# Side-chain changes in a minibinder against 6-carboxy-5,6,7,8-tetrahydropterin synthase

Target, bacterial 6-carboxy-5,6,7,8-tetrahydropterin synthase: MGRTFRIEVDKDYFNFASAHFLVFADGKREPLHGHNYQVSVAVEGELDRAGMVLDFITFKPLVKQVCDELDHRTLIQQNCPNLKIQGEGKHVEVLYKGQRIVLPRRDALLLPIANTSTELLAEYIAGQLRRRVRQKFPGAKLKVIEVGVEETRGQRGFYKGAF

Starting minibinder, 91 residues: GPVTTTVFRREVAADSLGLRSVEAELIVDADGRRWFDLDIDYGAGGQTVAVSMPPERAIRTAENLVERFDLSDANKATIRELIAEMREAAR

Predicted complex (target, then binder):
């Protein structure tokens, strides 16, 4: 029919500990530091034959998989215009003006985003989930995905978009 | 499910970051919305980034590979060919 419904998942284990830094609008970089991030996800859509938007038993592990891929990584905003990223043997080098951040390659996660704000991390996570959900629920009639990323208690960035 | 998919893939020769390939898959959903599933294989780094994103962001990501990575001129030309195909397909 035309009715849409919403589900939300917000489990304690939807978390990742990562290092990051922002580059502000004026082009200045903050120091490298870390957070214990918490993730929440909402999905809106029509019901399936069993009366569910998505089966929670199948959906929750997808959220955890995305969180686990970010966990214990240094997040690097590949699309930031103020940064140059290059390889150095088994390391990656991130250049910001005269400053170098050198990491073992496996410690760095290069993300196709302009900055590592909670909003853009939320958008990235939504894209990861969109792909996985399409694969696991090919017949689902989903409309909206919303992802929240909390870097400290009470501070969340959100992405809301088409599914 | 997806209505139509088209795959664009380029492999590149040796670079300092170990970039091996970029694959973009255009998905046109039932509502006519366009998405790229972008797979960037950083082979030597053991990372493949696979994410669904709007076409303009996928294209910008591929452009950044050309601009920010230490690629040979031949590899840059190869990725630029991919970008041109992505732009044409996204129209």
């Amino acid at each position: 029919m035309g009715r849409t419904f919403r589900i939300e998942v917000d489990k304690d284990y939807f978390n990742f500990a990562s290092a990051h830094f922002l580059v502000f609008a004026d082009g200045k970089r903050e120091p490298l530091h870390g957070h214990n991030y918490q993730v929440s996800v909402a999905v809106e859509g029509e019901l399936d034959r069993a009366g569910m938007v998505l089966d929670f038993i199948t959906f929750k592990p997808l959220v955890k998989q995305v969180c686990d891929e970010l966990d214990h990584r240094t997040l690097i905003q590949q699309n930031c215009p103020n940064l140059k990223i290059q390889g150095e043997g088994k390391h990656v080098e991130v250049l910001y003006k005269g400053q170098r951040i050198v990491l073992p390659r496996r410690d760095a996660l290069l993300l196709p985003i302009a900055n590592t704000s909670t909003e853009l991390l939320a958008e990235y996570i939504a894209g990861q989930l969109r792909r996985r959900v399409r694969q696991k629920f090919p017949g689902a009639k989903l409309k909206v995905i919303e992802v929240g990323v909390e870097e400290t208690r009470g501070q969340r960035g959100f992405y809301k978009g088409a599914f | 499910g997806p209505v139509t998919t088209t795959v664009f893939r380029r492999e590149v020769a040796a670079d300092s970051l170990g970039l091996r390939s970029v694959e973009a898959e255009l998905i046109v959903d039932a509502d006519g919305r366009r998405w790229f599933d972008l797979d960037i294989d950083y082979g030597a780094g053991g990372q493949t980034v696979a994410v669904s994103m709007p076409p303009e962001r996928a294209i910008r990501t591929a452009e950044n590979l050309v601009e920010r990575f230490d690629l040979s001129d031949a590899n840059k030309a190869t990725i630029r060919e991919l970008i041109a195909e992505m732009r044409e397909a996204a129209r």

The site combined an arginine-rich helical face of the target (Arg130, Arg131, Arg134), a nonpolar patch (Leu109, Leu110, Pro112) and a polar loop (Gln78, Asn79). The binder met it with strands, loops and a helix. All structures and binding effects described here were inferred by computation, not observed.

## 1. Tyr42Glu and Gln47Met

With Tyr42Glu and Gln47Met, both in binder loops, the variant was predicted to bind far worse than the start. Tyr42 had hydrogen-bonded to target Gln78 and rested against Arg105 and Leu110, while Gln47 lay against target Leu109. The variant could not be placed reliably, so its contacts were unknown, but glutamate plausibly made a poor substitute for a ring beside leucine.

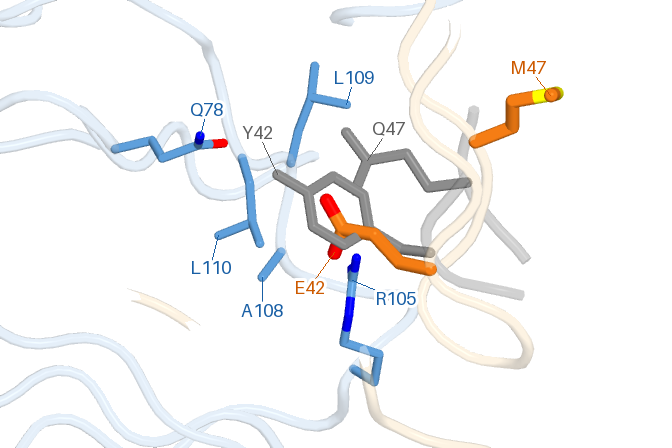
Gln47Met and Tyr42Glu, laid onto the earlier pose near target Gln78, Arg105, Leu109 and Leu110, with old side chains gray, new ones orange and target residues blue. Dashes in these pictures mark polar contacts in a single prediction; only those that persist from model to model count as bonds in the text.

## 2. Tyr42Trp and Phe69Tyr

Tyr42Trp with Phe69Tyr was computed to be strongly unfavorable. Both original loop residues had touched target Gln78 and Leu110. No dependable pose emerged, so crowding by the larger side chains was only a possible explanation.

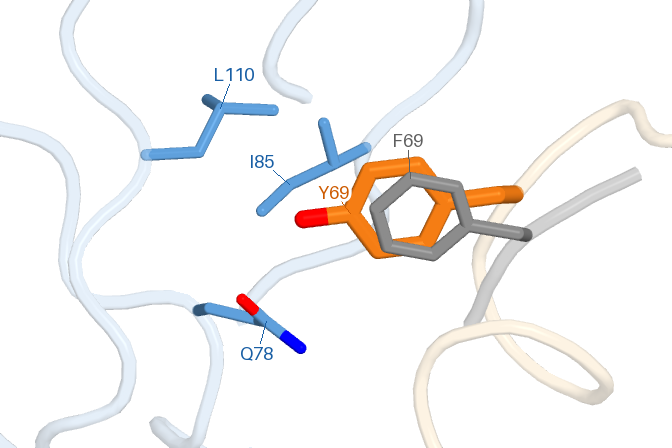
Phe69Tyr beside target Gln78, Ile85 and Leu110.

## 3. Leu17Arg and Val49Gln

The variant combining Leu17Arg and Val49Gln was predicted to bind worse. Loop residue Leu17 had lain against target Gln86 and Gly87, and Val49, in strand 4, against target Pro112. The new pose was uncertain, though a polar amide may have suited the proline ring less well than valine.

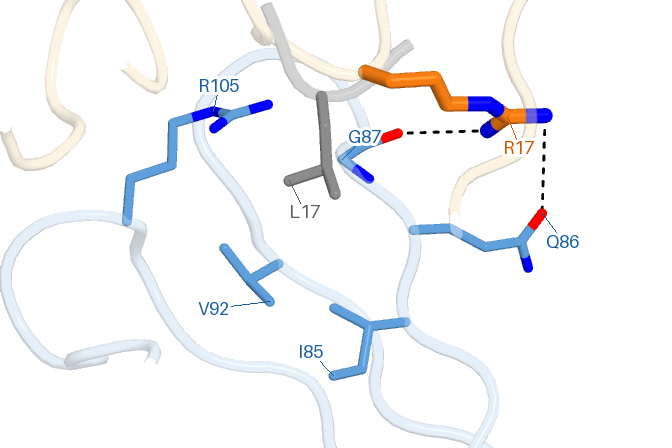
Leu17Arg near target Ile85, Gln86, Gly87, Val92 and Arg105.

## 4. Leu17Ala and Phe69His

Pairing Leu17Ala with Phe69His proved highly unfavorable in the computation and left no trustworthy pose. Alanine shortened the side chain facing target Gln86, and histidine put a polar ring where phenylalanine had met target Leu110. Either could have cost nonpolar contact.

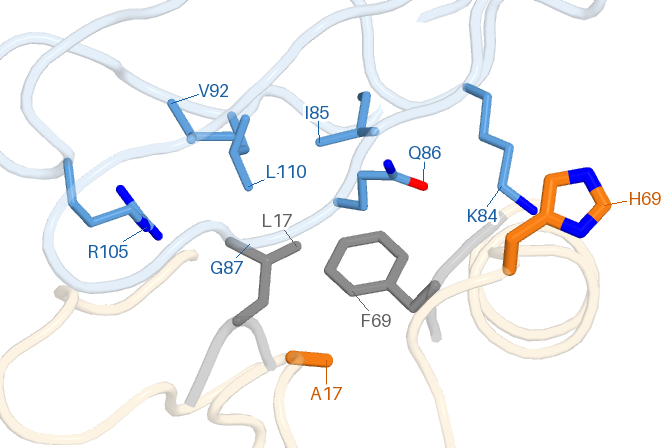
Leu17Ala and Phe69His, laid onto the earlier pose near target Ile85, Gln86, Gly87 and Leu110.

## 5. Tyr42Trp and Arg68Ile

Much worse binding was predicted when Tyr42Trp accompanied Arg68Ile. Arg68, in the binder's helix, had rested against target Pro81, and isoleucine lacked its reach. Without a reliable pose, this effect could not be separated from that of replacing Tyr42.

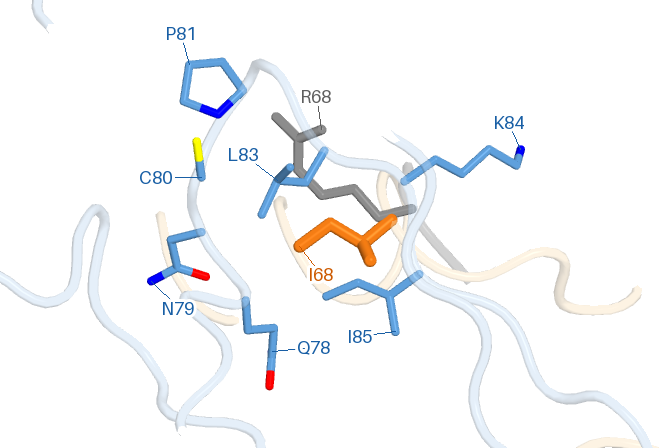
Arg68Ile, laid onto the earlier pose near target Gln78, Pro81, Leu83 and Ile85.

## 6. Tyr42Val and Asn64Gln

Tyr42Val and Asn64Gln together were computed to be very unfavorable, and the binder's position was unresolved. Valine could not reproduce tyrosine's hydrogen bond to target Gln78, and glutamine lengthened a helix side chain that had hydrogen-bonded to target Asn79. Acidic, larger and smaller replacements had now all fared badly, suggesting a specific need for Tyr42, although none was tested alone.

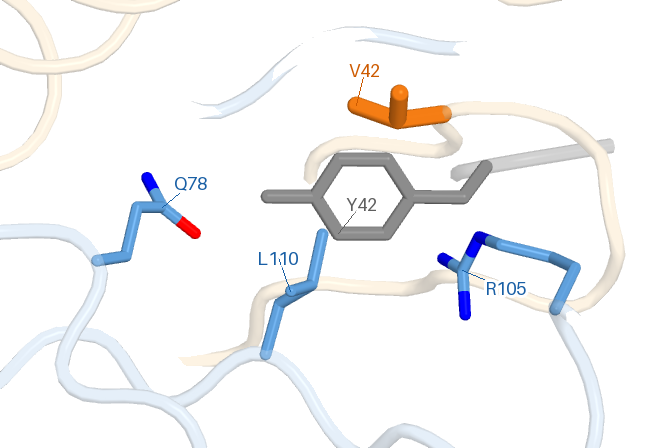
Tyr42Val, laid onto the earlier pose near target Gln78, Arg105 and Leu110.

## 7. Val49Ile and Val51Ile

The strand 4 changes Val49Ile and Val51Ile gave a variant predicted to bind far better. Both residues still touched target Pro112, and Ile51 kept target Tyr124 while also reaching Gly127. Binder Ser52 gained contact with target Arg131. Isoleucine adds a carbon while keeping the branching that suits a strand, so the pair probably filled the interface more snugly. Both were carried forward.

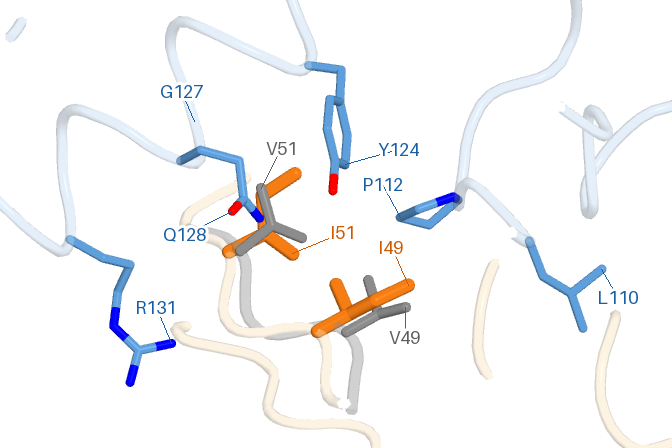
Val51Ile and Val49Ile beside target Pro112, Tyr124 and Gly127.

## 8. Asp31Phe and Gly45Ile

Added to the best design so far, the loop changes Asp31Phe and Gly45Ile were computed to be favorable. Asp31 had no lasting target contact, whereas Phe31 lay against target Lys141 and Lys143, whose hydrocarbon stems can accommodate a ring. Ile45 settled against target Arg105, which glycine had only grazed.

Binder Arg33 gained hydrogen bonds to the target backbone at Leu142 and Lys143, and binder Ile27 reached target Arg134, although binder Leu17 and Gln47 lost some contacts. The added nonpolar surface probably helped, and both changes were kept.

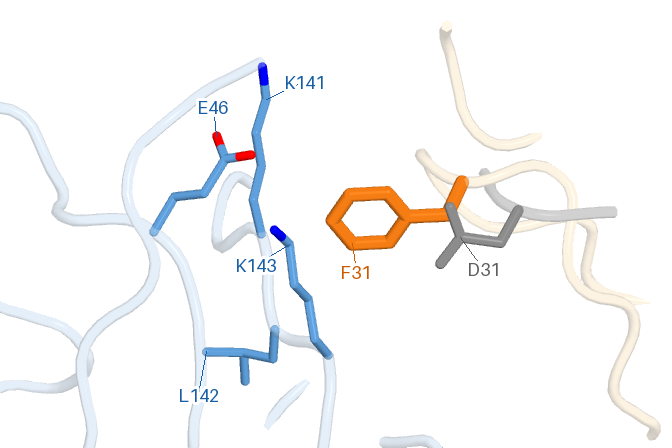
Asp31Phe near target Lys141, Leu142 and Lys143.

## 9. Ile27Asp and Trp35Tyr

Predicted binding was worse with Ile27Asp in strand 2 and Trp35Tyr in strand 3. Despite its opposite charge, Asp27 did not keep isoleucine's contact with target Arg134. Tyr35 touched that arginine but gave up tryptophan's contacts with target Arg130 and Ala162, and binder Asp37 lost its salt bridge to Arg134. These losses apparently outweighed the contacts gained elsewhere.

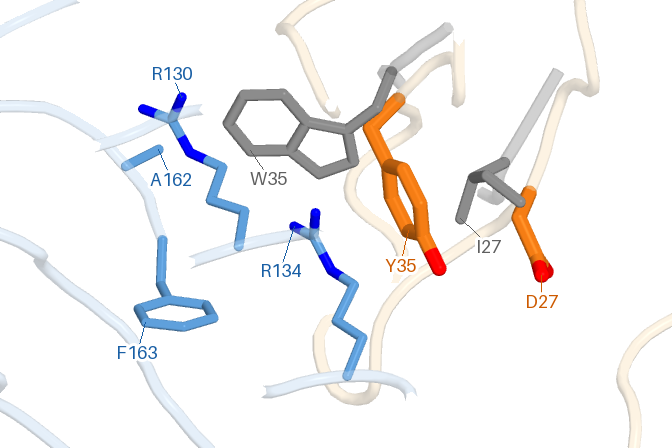
Trp35Tyr and Ile27Asp near target Arg130, Arg134, Ala162 and Phe163.

## 10. Phe31Glu and Ala44Ile

The loop changes Phe31Glu and Ala44Ile were computed to be markedly unfavorable. Glu31 formed a salt bridge with target Lys143, but the ring's contacts were gone, as was binder Arg33's hydrogen bond to the Lys143 backbone. Ile44 only brushed target Arg105, to which the Ala44 backbone had hydrogen-bonded. The new charge pair, perhaps weakened by surrounding water, did not appear to compensate.

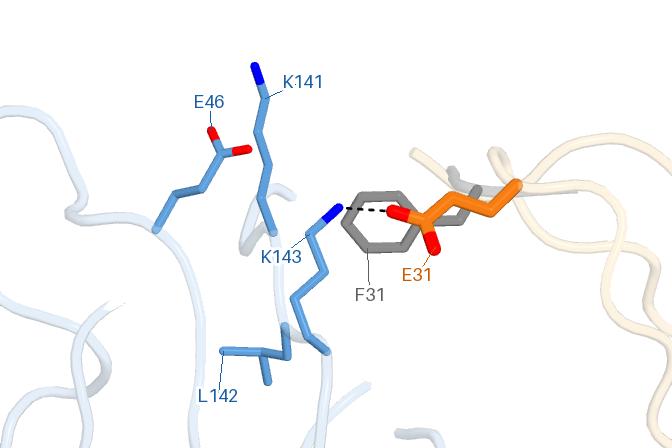
Phe31Glu near target Lys141, Leu142 and Lys143.

## 11. Leu17Asn and Arg57Asn

A variant carrying Leu17Asn and, in the helix, Arg57Asn was predicted to bind better. Asn17 still touched target Gln86 and now made a backbone-to-backbone hydrogen bond with Gly87. Asn57 replaced a salt bridge to target Glu123 with a hydrogen bond.

Binder Tyr42 and Leu65 gained packing against target Gln78, and binder Arg68 bonded to the target Leu83 backbone, while binder Ser16, Ile45 and Asn64 lost contacts. A small reseating of the binder may have explained the gain. This became the best design so far.

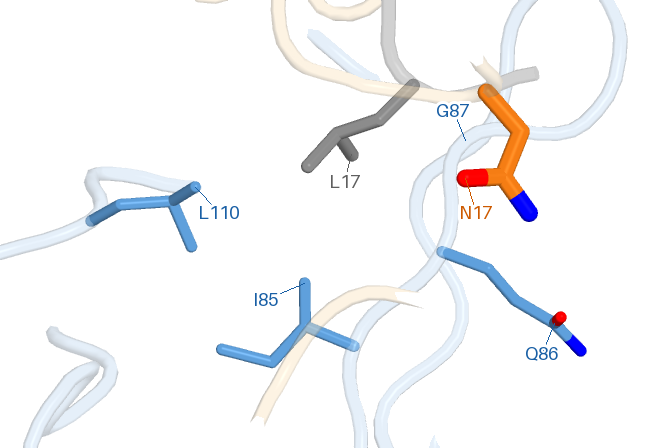
Leu17Asn beside target Ile85, Gln86, Gly87 and Leu110.

## 12. Gly1Ala and Asn17Gly

Gly1Ala with Asn17Gly was computed to be about neutral. The binder's first residue stayed at the fringe, near target Pro138. Gly17 lost contact with target Gln86 but kept the backbone bond to Gly87, suggesting that the backbone mattered more here than the side chain. Neither change was retained.

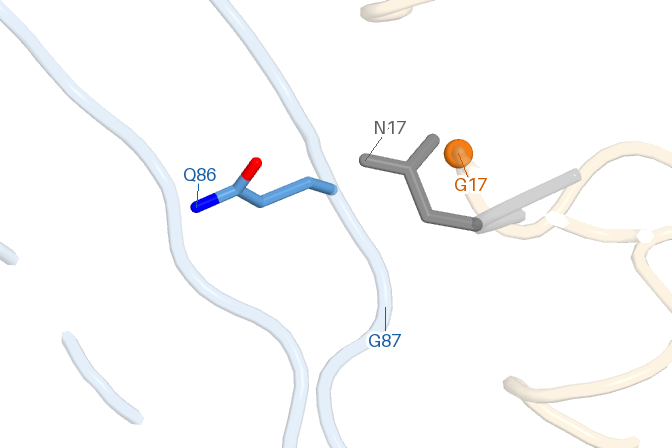
Asn17Gly beside target Gln86 and Gly87.

## 13. Phe31Glu and Ile51Val

Combined with Ile51Val, Phe31Glu yielded a variant predicted to bind much worse. Glu31 again traded the ring's contacts for a salt bridge to target Lys143, and Val51 kept target Tyr124 and Gly127 but lost Pro112. Binder Asn17 and Arg33 lost their bonds to the target backbone, though binder Ile45, Gln47 and Asn64 regained contacts. Reduced nonpolar packing was a likely cause, but the share of each change was unknown.

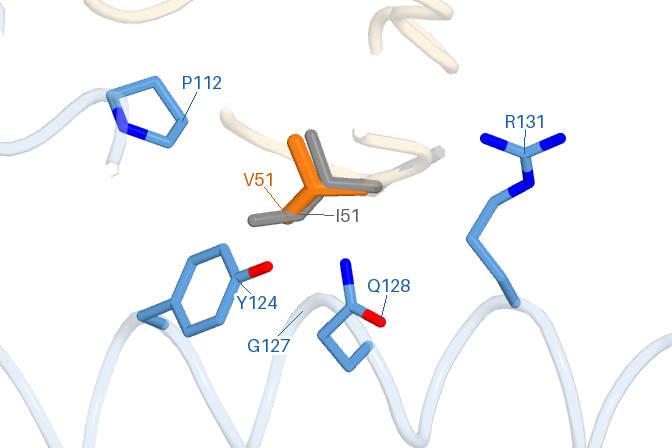
Ile51Val near target Pro112, Tyr124 and Gly127.

## 14. Ala50Thr and Arg68Tyr

The computed effect of Ala50Thr with Arg68Tyr was strongly unfavorable, and no credible pose was found. The Ala50 backbone, in strand 4, had hydrogen-bonded to target Gln128. Arg68 had touched target Gln78 and Pro81 and bonded to the backbone of Cys80, Leu83 and Ile85, despite the like charge of nearby Lys84. Tyrosine, like isoleucine earlier, probably could not supply arginine's array of hydrogen-bond donors.

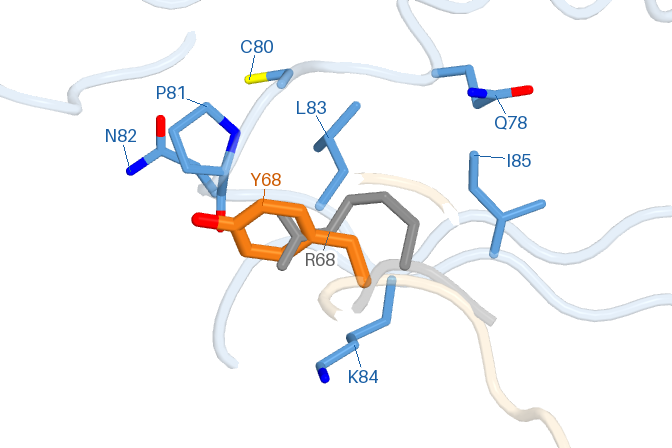
Arg68Tyr, laid onto the earlier pose near target Gln78, Cys80, Pro81, Leu83 and Ile85.

## 15. Ala44Glu and Ser52Glu

Introducing the acids Ala44Glu and Ser52Glu led to worse predicted binding. Glu44 kept the backbone bond to target Arg105. Glu52 turned serine's hydrogen bond with target Arg134 into a salt bridge but lost its backbone bond to Arg130. Meanwhile, binder Asp37 lost its salt bridge to Arg134, and binder Leu38 and Asp39 their bonds to Arg131. Glu52 seemed to compete for arginines that already had partners.

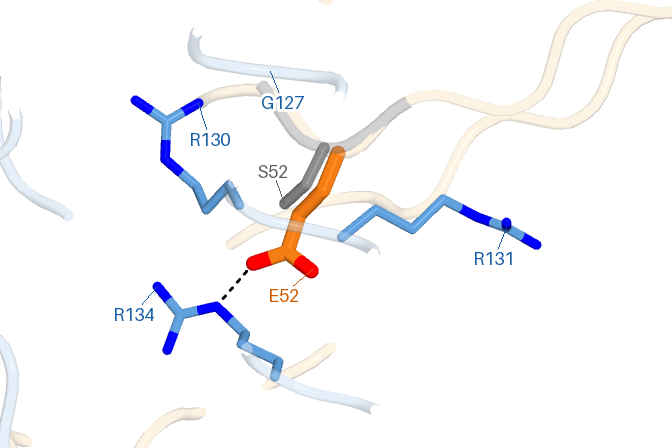
Ser52Glu beside target Gly127, Arg130, Arg131 and Arg134.

## 16. Trp35Phe and Gln47Arg

Trp35Phe plus Gln47Arg was computed to be highly unfavorable. Phe35 kept target Arg130 but no longer reached Ala162 or Phe163, echoing the reduced reach of tyrosine. Gln47 had touched target Leu109 and hydrogen-bonded to the backbone of Ala108 and Leu110, whereas Arg47 merely skimmed the like-charged target Arg105. Binder Asn17, Ile27 and Leu65 also lost contacts. Either change could have loosened the fit.

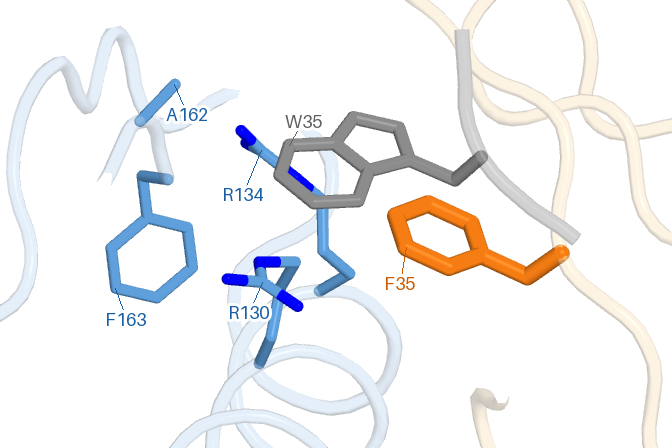
Trp35Phe near target Arg130, Arg134, Ala162 and Phe163.

## 17. Arg33Glu and Phe69Leu

With Arg33Glu in strand 3 and Phe69Leu, the binder was predicted to bind far worse and could not be positioned with confidence. Arg33 had touched target Ala162 and bonded to the backbone of Leu142 and Lys143, a donor role glutamate cannot fill. Leucine may also have covered target Gln78, Ile85 and Leu110 less fully than phenylalanine.

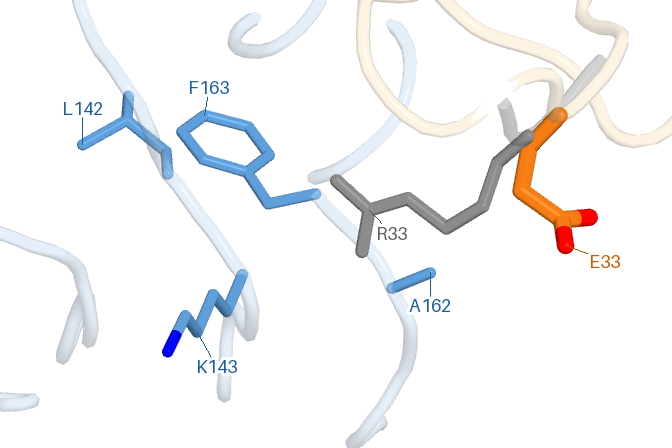
Arg33Glu, laid onto the earlier pose near target Leu142, Lys143, Ala162 and Phe163.

## The final design and what the target wants

Variant 11 was the best overall, carrying Leu17Asn, Asp31Phe, Gly45Ile, Val49Ile, Val51Ile and Arg57Asn. It was predicted to bind far better than the start, with a confidently modelled interface.

Final sequence: GPVTTTVFRREVAADSNGLRSVEAELIVDAFGRRWFDLDIDYGAIGQTIAISMPPENAIRTAENLVERFDLSDANKATIRELIAEMREAAR

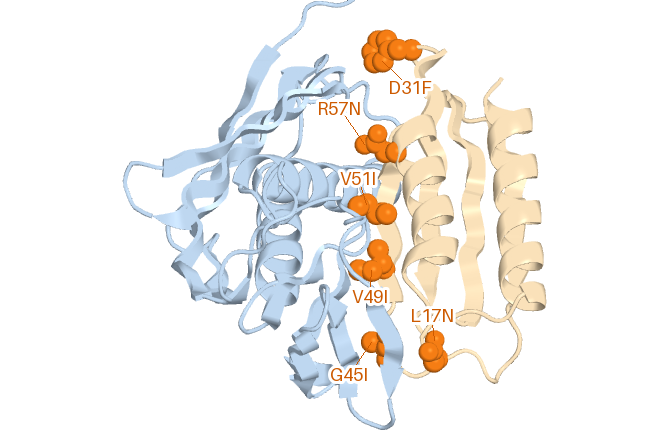
The final complex, with the target pale blue, the binder pale orange and side chains that differ from the start as orange spheres.

Because changes came in pairs, preferences at single positions remained inferences. The predictions favored isoleucine at binder positions 49 and 51 over target Pro112, and aromatic rings at the binder's Tyr42 and Phe69 around target Gln78 and Leu110. They also favored binder Phe31 against the target lysines and the broad ring of Trp35 between target Arg130 and Phe163.

Among polar groups, the predictions favored keeping binder Arg33, Gln47 and Arg68, which hydrogen-bonded to the target backbone, and leaving target Arg131 and Arg134 to binder Asp37, Asp39 and the small Ser52. Asparagine served at binder position 57, and asparagine or glycine at 17.

The predictions disfavored replacing Tyr42 or Phe69, shrinking Trp35 and adding acids simply because the target was basic. Even where a new salt bridge formed, it came at the expense of existing packing or polar bonds, and predicted binding was worse.